Side-chain swaps in a nanobody designed against HupH

The target is the hydrogenase expression protein HupH from Bacillales, and the sequence shown may represent one domain of it. The site is a mostly helical surface, rich in charged side chains with a few hydrophobic ones among them.

Target sequence: MKIAYVGAAPKSTEEVERRRSLLQEWSAPGTTIQMAYAKDGPASIESMYEEYLAISGYAKGMVRLEYEGFDAAIVGCAGDPGIDAYRELCTNMLVVGPGMSSFHAAAVLGRKFTLLTVADSMIASSYELIQKSGLASMVTSVRAVNIPVLELAANREETLEKLVRIGREAIEKDRADVLVLGCMSMAFLQVAEDMQKLLEIPVINPAKAALKLAESLASCGLKQSKAAFTVPPKLPSEQANTIEELLIKRENKSTLGESYYDNYL

Starting nanobody (VHH) sequence: QWQLVESGGGLVQAGGSLRLSCTASGFTSDIGLLGWYRQTAGNEREWVAFISRKGGTVYADSVKGRFTISRDNAKNTVYLQMNSLKPEDTAVYYCAADVREDGSIYEYWGQGTPVTVSS

Predicted starting complex, target first:
């Protein structure tokens, strides 16, 4: 099957290939991984504002990937920003979110889990995602490591040490028996696997959880219900590939009258 | 009264080996996480290797493939086998233990054992 990972903003060729290679290594035999990145999204997502900024690029990516015949796509943010909108836009392609995938995996593996997010600014949106999941009664806490997303890789050992310490506190103080990482950059550093070795409880890698759920559902011939995620009424099937046109064609040729607006500046 | 006592440090030539040991005494509860840090002159202490109670190990990237951590739970002793030593490995090596007491995590440190790797 063909599965895509959709990122909010461009990354270096080396980083894209590193992440693709990990997803490919983690995938089942016969799965092919492709990376897709929006051109103009935020470089990192550390607030609800940046989650919302990313949605337009994700949506355009999802529509293109469905047209190209992908079986599934993974939203490249553990906050699942805008995922219900992409599910409205996609009829045949499965859309999977790492946040929901991780929460449901945790619900299978234990009784109480802690979400380890990247920053204090993500705590409010994390609780919103938890409420949406229907699993709020299984969440004992949300804790933030407070390392900027773009700095997580700069000192992997420091990042791992902080995550292990916060994870120990979640186990001892919050009585967590499963930990969930709430950041895709943490997932691709493979710190969840090291944390699991040290903390001796399940630590869920959100990229792996999303990948395996996508493979599992797609192999069963399952995808999101169009009864739940109805096609937007203004985007008929022939216009479904026009989200980009709806967003950009408003700029197309108003050369007449631009002198009026320039004079107001 | 908790004590962590390191031994096995010293002077060694590049490419050589040392084995550090750290014995925990006065501990009556299970020690969960044992490990090693190191500190070079003028720098902050950095993490080297940890071992869980059940033997799960994690290493810093700078020492992977060269260092091996192990523990003897019967003796409450952790070992660090350091092979293929480089001048960059010159530091004071500290043993550390995370101990759970009354729902809190306490971090205990040894006095440190100096390691010098000559070029």
């Amino acid at each position: 099957m063909k599965i895509a990972y959709v990122g909010a903003a461009p990354k270096s060729t080396e980083e894209v290939e590193r992440r693709r290679s990990l997803l490919q290594e983690w995938s089942a035999p016969g799965t092919t991984i492709q990376m897709a990145y929006a051109k103009d999204g935020p470089a990192s997502i550390e607030s609800m504002y940046e989650e919302y900024l990313a949605i337009s690029g994700y949506a355009k990516g999802m529509v293109r990937l469905e047209y190209e015949g992908f079986d599934a796509a993974i939203v490249g943010c553990a906050g699942d920003p805008g995922i219900d909108a992409y599910r409205e836009l996609c009829t045949n392609m499965l859309v999977v979110g790492p946040g929901m995938s991780s929460f449901h995996a945790a619900a299978v593996l234990g009784r109480k889990f802690t979400l380890l997010t990247v920053a204090d600014s993500m705590i409010a949106s994390s609780y919103e995602l938890i409420q949406k999941s229907g699993l709020a009664s299984m969440v004992t806490s949300v804790r933030a490591v407070n390392i900027p997303v773009l700095e997580l890789a700069a000192n992997r050992e420091e990042t791992l040490e902080k995550l292990v310490r916060i994870g120990r506190e979640a186990i001892e103080k919050d009585r967590a028996d499963v930990l969930v990482l709430g950041c895709m950059s943490m997932a691709f550093l493979q710190v969840a696997e090291d944390m699991q070795k040290l903390l001796e409880i399940p630590v869920i890698n959100p990229a792996k959880a999303a990948l395996k759920l996508a493979e599992s559902l797609a192999s069963c011939g399952l995808k999101q219900s169009k009864a739940a995620f109805t096609v937007p009424p203004k985007l008929p099937s022939e216009q479904a590939n026009t989200i980009e046109e709806l967003l950009i064609k408003r700029e197309n040729k108003s050369t007449l009258g631009e002198s009026y607006y320039d004079n107001y500046l | 009264q908790w004590q962590l006592v390191e031994s096995g440090g010293g002077l060694v030539q590049a490419g050589g080996s040392l084995r550090l040991s750290c014995t925990a005494s006065g501990f009556t509860s299970d020690i969960g996480l044992l490990g090693w840090y190191r500190q070079t002159a003028g720098n902050e202490r950095e993490w080297v290797a940890f071992i869980s109670r059940k033997g799960g190990t994690v290493y810093a990237d700078s020492v992977k493939g060269r260092f091996t951590i192990s523990r003897d739970n019967a003796k409450n002793t952790v070992y660090l086998q350091m092979n293929s030593l480089k001048p960059e490995d010159t530091a004071v090596y500290y043993c550390a233990a995370d101990v759970r007491e009354d729902g809190s995590i306490y971090e205990y440190w040894g006095q440190g054992t100096p390691v010098t790797v000559s070029s």

All structures and effects described here are computed, and none is confirmed by experiment.

In the starting design, which is the first running best, the binder's framework meets target E157, L160 and E161. Of the binder's three variable loops, CDR1 touches target L198, CDR2 covers target D194, K197, L198 and E200, and CDR3 lies along target R165, R168, E169 and E172. Every swap is in the binder, numbered sequentially along its chain rather than by an antibody scheme.

The first candidate, D98E in CDR3, is predicted to be neutral and is not kept. D98 only grazes target R168, whereas glutamate, one methylene longer, forms a salt bridge with it. Binder F50 meanwhile loses its contact with target L198, which may offset the new pairing.

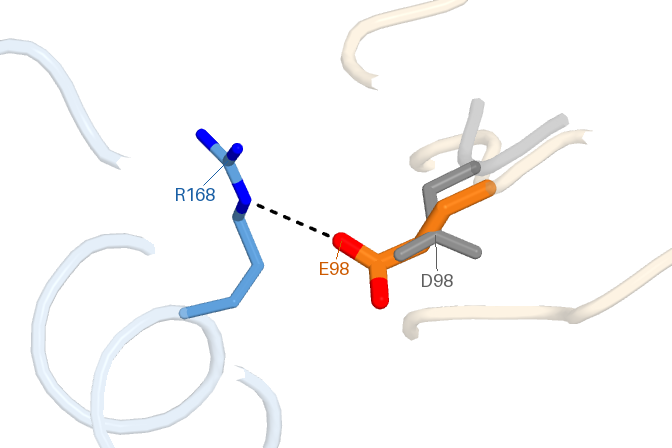
D98E beside target R168, with the old side chain gray, the new one orange and the target blue. These views use one predicted model apiece and draw its polar contacts as dashes; only those that persist from model to model count as bonds in the text.

Combining F50L, S52M and V58Y in CDR2 gives a large predicted loss. In the running best, F50 rests on target L198, and V58 on target D194, K197 and L198. Binder S52 sits against L198 and hydrogen-bonds to target E200 and the K197 backbone. The candidate cannot be placed reliably on the target. Removing the serine hydroxyl and adding bulk plausibly spoils a close fit, though the three effects cannot be separated.

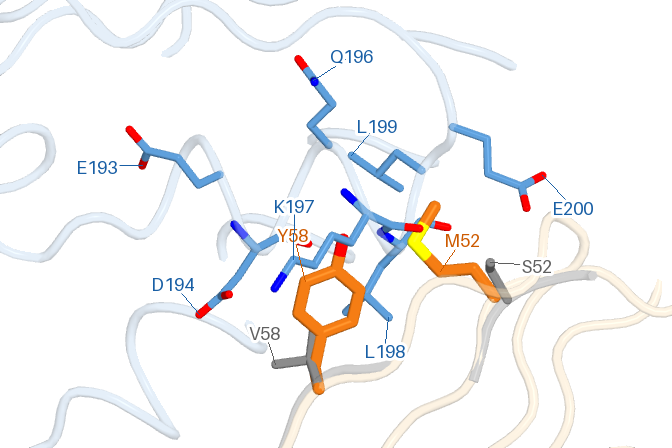
V58Y and S52M laid onto the earlier design's pose, near target D194, K197, L198 and E200.

The CDR3 swap I105Q is computed to be unfavorable. I105 lies against target R168, E169 and E172, whose charged groups sit on hydrocarbon stems that can accommodate a nonpolar neighbor. A polar amide may suit that surface less well, but the candidate's position is too uncertain to assign new contacts.

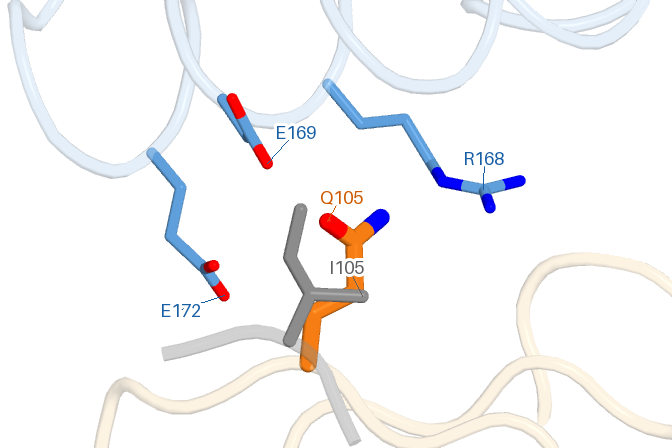
I105Q with target R168, E169 and E172.

With S104D, also in CDR3, predicted binding is stronger, and this candidate becomes the running best. The serine has no consistent partner, while the aspartate just reaches target K173. Attraction between opposite charges, which does not require tight contact, is a likely reason. The gain comes even though binder F50 again loses touch with target L198.

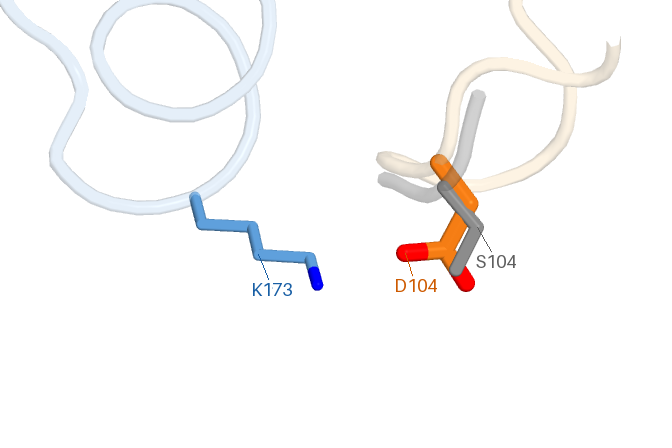
S104D with target K173.

Next, I105N is predicted to be deleterious. Asparagine stays against target R168 and adds a hydrogen bond to its backbone, but gives up the isoleucine's contact with target E172. A polar group must shed water to enter an interface, so the new bond may not repay the lost nonpolar packing.

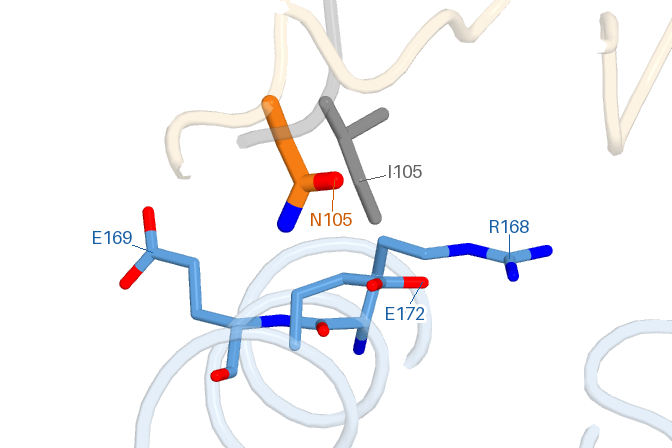
I105N with target R168, E169 and E172.

A candidate carrying S52F and G56S in CDR2 and I105P in CDR3 has much weaker predicted binding. It yields no dependable bound arrangement, so only the old contacts offer clues. Phenylalanine cannot make serine's side-chain hydrogen bonds, a serine at 56 adds bulk where glycine skims target K197 and L198, and proline constrains the backbone beside target R168 and E172. Any of these could contribute.

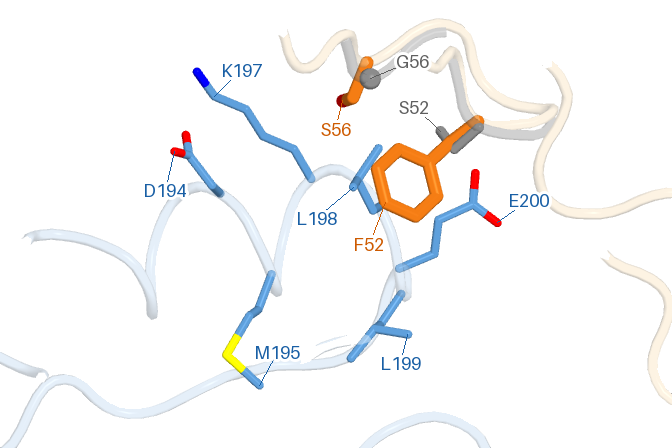
S52F and G56S laid onto the earlier design's pose, near target K197, L198 and E200.

Together, G32L in CDR1, K54R in CDR2 and E107Q in CDR3 are computed to be favorable, and all three enter the running best. L32 packs against target R168, where glycine had no lasting contact. R54 keeps the lysine's backbone hydrogen bond to target E200, adding a salt bridge and a hydrogen bond to that residue's backbone. In exchange, Q107 loses the salt bridge to target R165, and binder D98 loses one it had by then formed with R168. The new contacts appear to outweigh these losses, but no single swap can be credited.

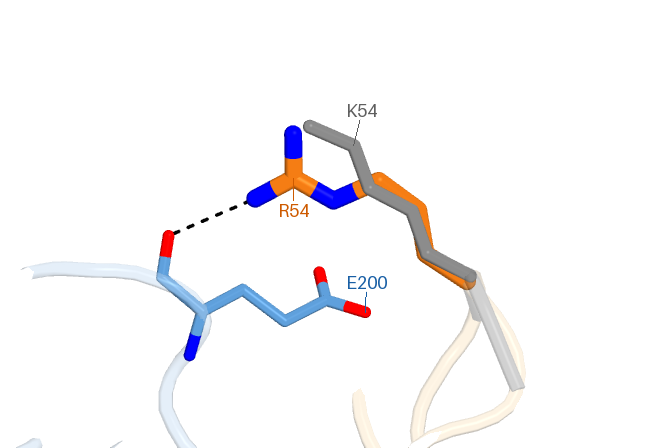
K54R with target E200.

The swap D104Y brings a predicted loss. In the running best, D104 now forms a full salt bridge with target K173. Tyrosine still leans on the lysine but carries no charge. Since aspartate also outperforms serine here, charge seems to matter more than contact area.

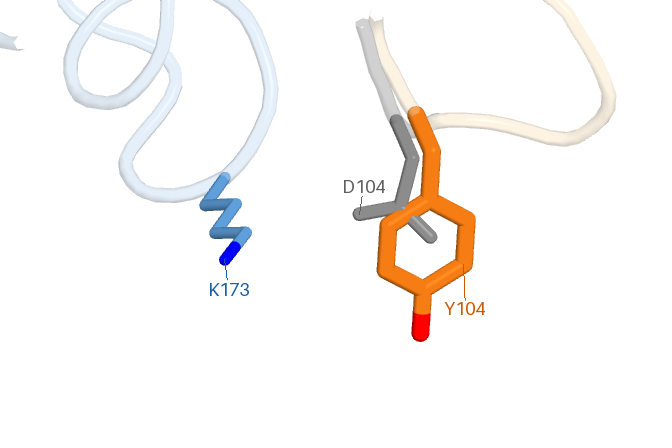
D104Y with target K173.

The combination of T57R and V58Y in CDR2 with I105L in CDR3 is computed to be strongly unfavorable, and its placement on the target is unresolved. T57 lies at the edge of target K197, where arginine would bring like charges together. Tyrosine may be too large for valine's place against target D194, K197 and L198. Both candidates containing V58Y fare very poorly, although neither tests it alone.

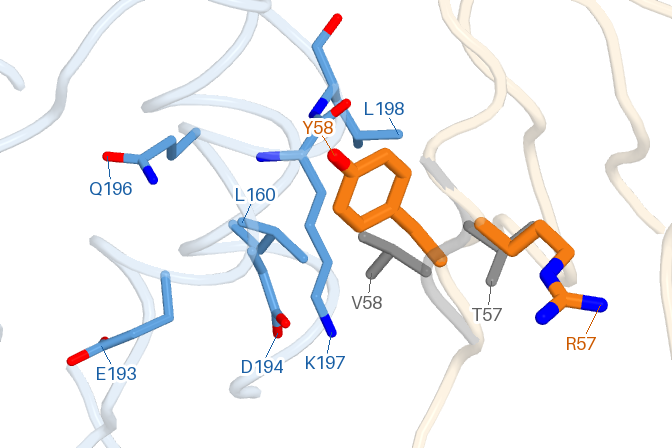
V58Y and T57R laid onto the earlier design's pose, near target D194, K197 and L198.

On its own, S52F is predicted to be highly deleterious. No trustworthy complex emerges, but this time the effect belongs to one position. The small serine hydrogen-bonds to both the target K197 backbone and E200, and an aromatic ring probably removes those bonds while crowding the surface around target L198.

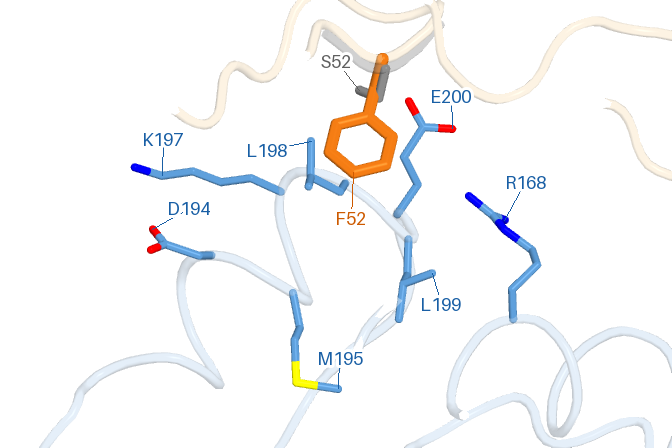
S52F laid onto the earlier design's pose, near target K197, L198 and E200.

With I105L alone, predicted binding is weaker. Leucine retains the contact with target R168 but, like asparagine, loses target E172. Leucine and isoleucine are equal in size and similarly hydrophobic, so the position seems to depend on shape as well, perhaps on isoleucine's branch next to the backbone.

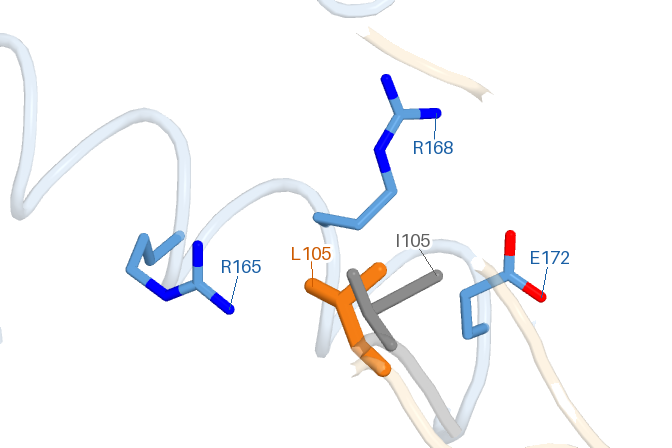
I105L with target R165, R168 and E172.

The CDR3 swap R100K leaves predicted binding essentially unchanged, and the running best keeps arginine. Both side chains lie against target E172 and form a salt bridge with it, suggesting that either long, positive residue serves.

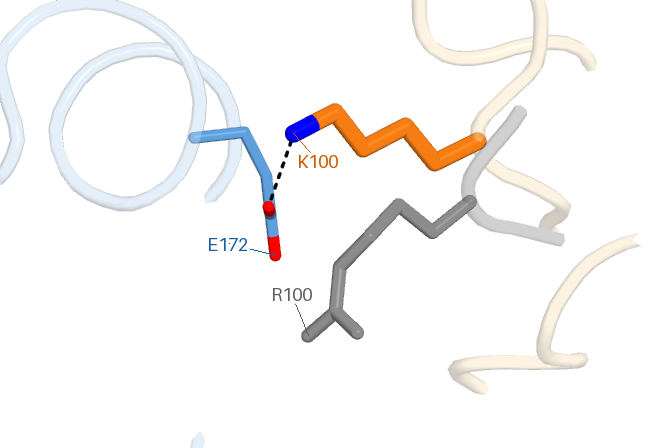
R100K with target E172.

Applied to the current running best, D98E is predicted to be beneficial and is carried forward. Here D98 has no stable target contact, while glutamate both packs against target R168 and forms a salt bridge with it. The same swap was neutral in the starting design. The extra reach may count for more now that aspartate no longer touches R168, or binder L32 may help position that arginine.

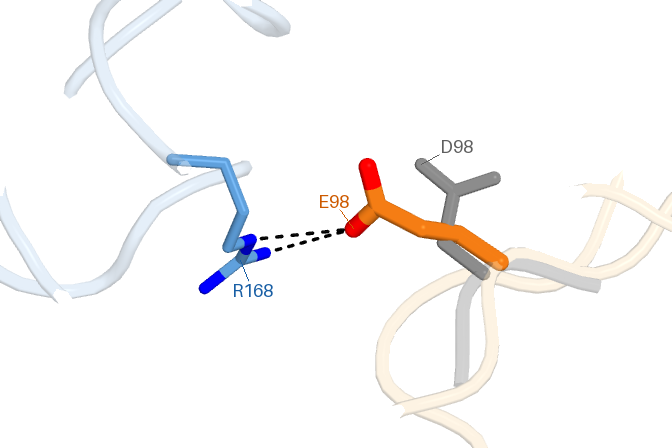
D98E with target R168.

A candidate with R54L and T57R in CDR2 and I105L in CDR3 gives a predicted loss. By this stage R54 makes only a backbone hydrogen bond and a packing contact with target E200, and leucine preserves both. R57, like threonine, merely brushes target K197. L105 keeps target R168 but trades E172 for E169. That fits the loss seen with I105L alone, though the other swaps may contribute.

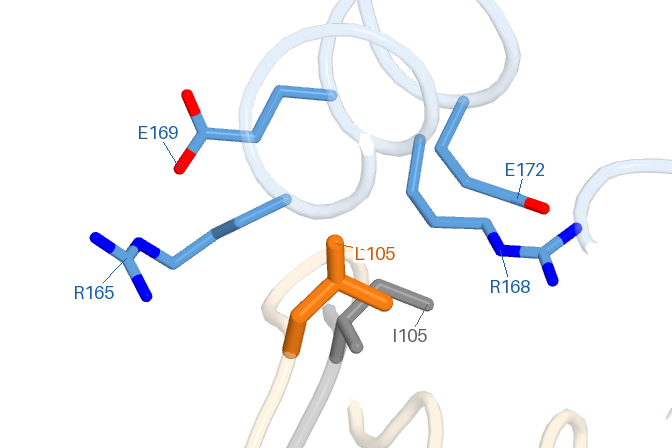
I105L with target R165, R168, E169 and E172.

The best design overall carries G32L, K54R, D98E, S104D and E107Q. Its predicted binding is much stronger than that of the start, and its interface is modelled with confidence.

Final nanobody sequence: QWQLVESGGGLVQAGGSLRLSCTASGFTSDILLLGWYRQTAGNEREWVAFISRRGGTVYADSVKGRFTISRDNAKNTVYLQMNSLKPEDTAVYYCAAEVREDGDIYQYWGQGTPVTVSS

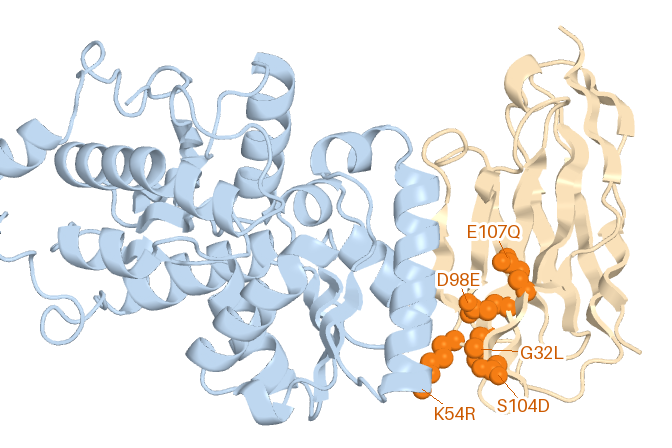
The final complex, with the target pale blue, the binder pale orange and side chains that differ from the start as orange spheres.

For this site, the predictions favor a CDR3 that complements the target's charges: glutamate at binder 98 for target R168, arginine or lysine at 100 for E172, and aspartate at 104 for K173. They also favor isoleucine at binder 105, spanning R168 and E172, over leucine or a polar amide. Binder L32 against R168 and R54 against E200 belong to the preferred design, but are supported only as a group with Q107.

Around target K197, L198 and E200, the predictions favor a small, hydrogen-bonding serine at binder 52 and, less certainly, a compact valine at 58. Binder L33, Y37 and W47 add contacts with target L198, E161 and E157/L160 respectively, although no swap tests them. The changes to avoid are bulk at 52 and probably 58, loss of the negative charge at 104, and replacements at 105 that give up the contact with target E172.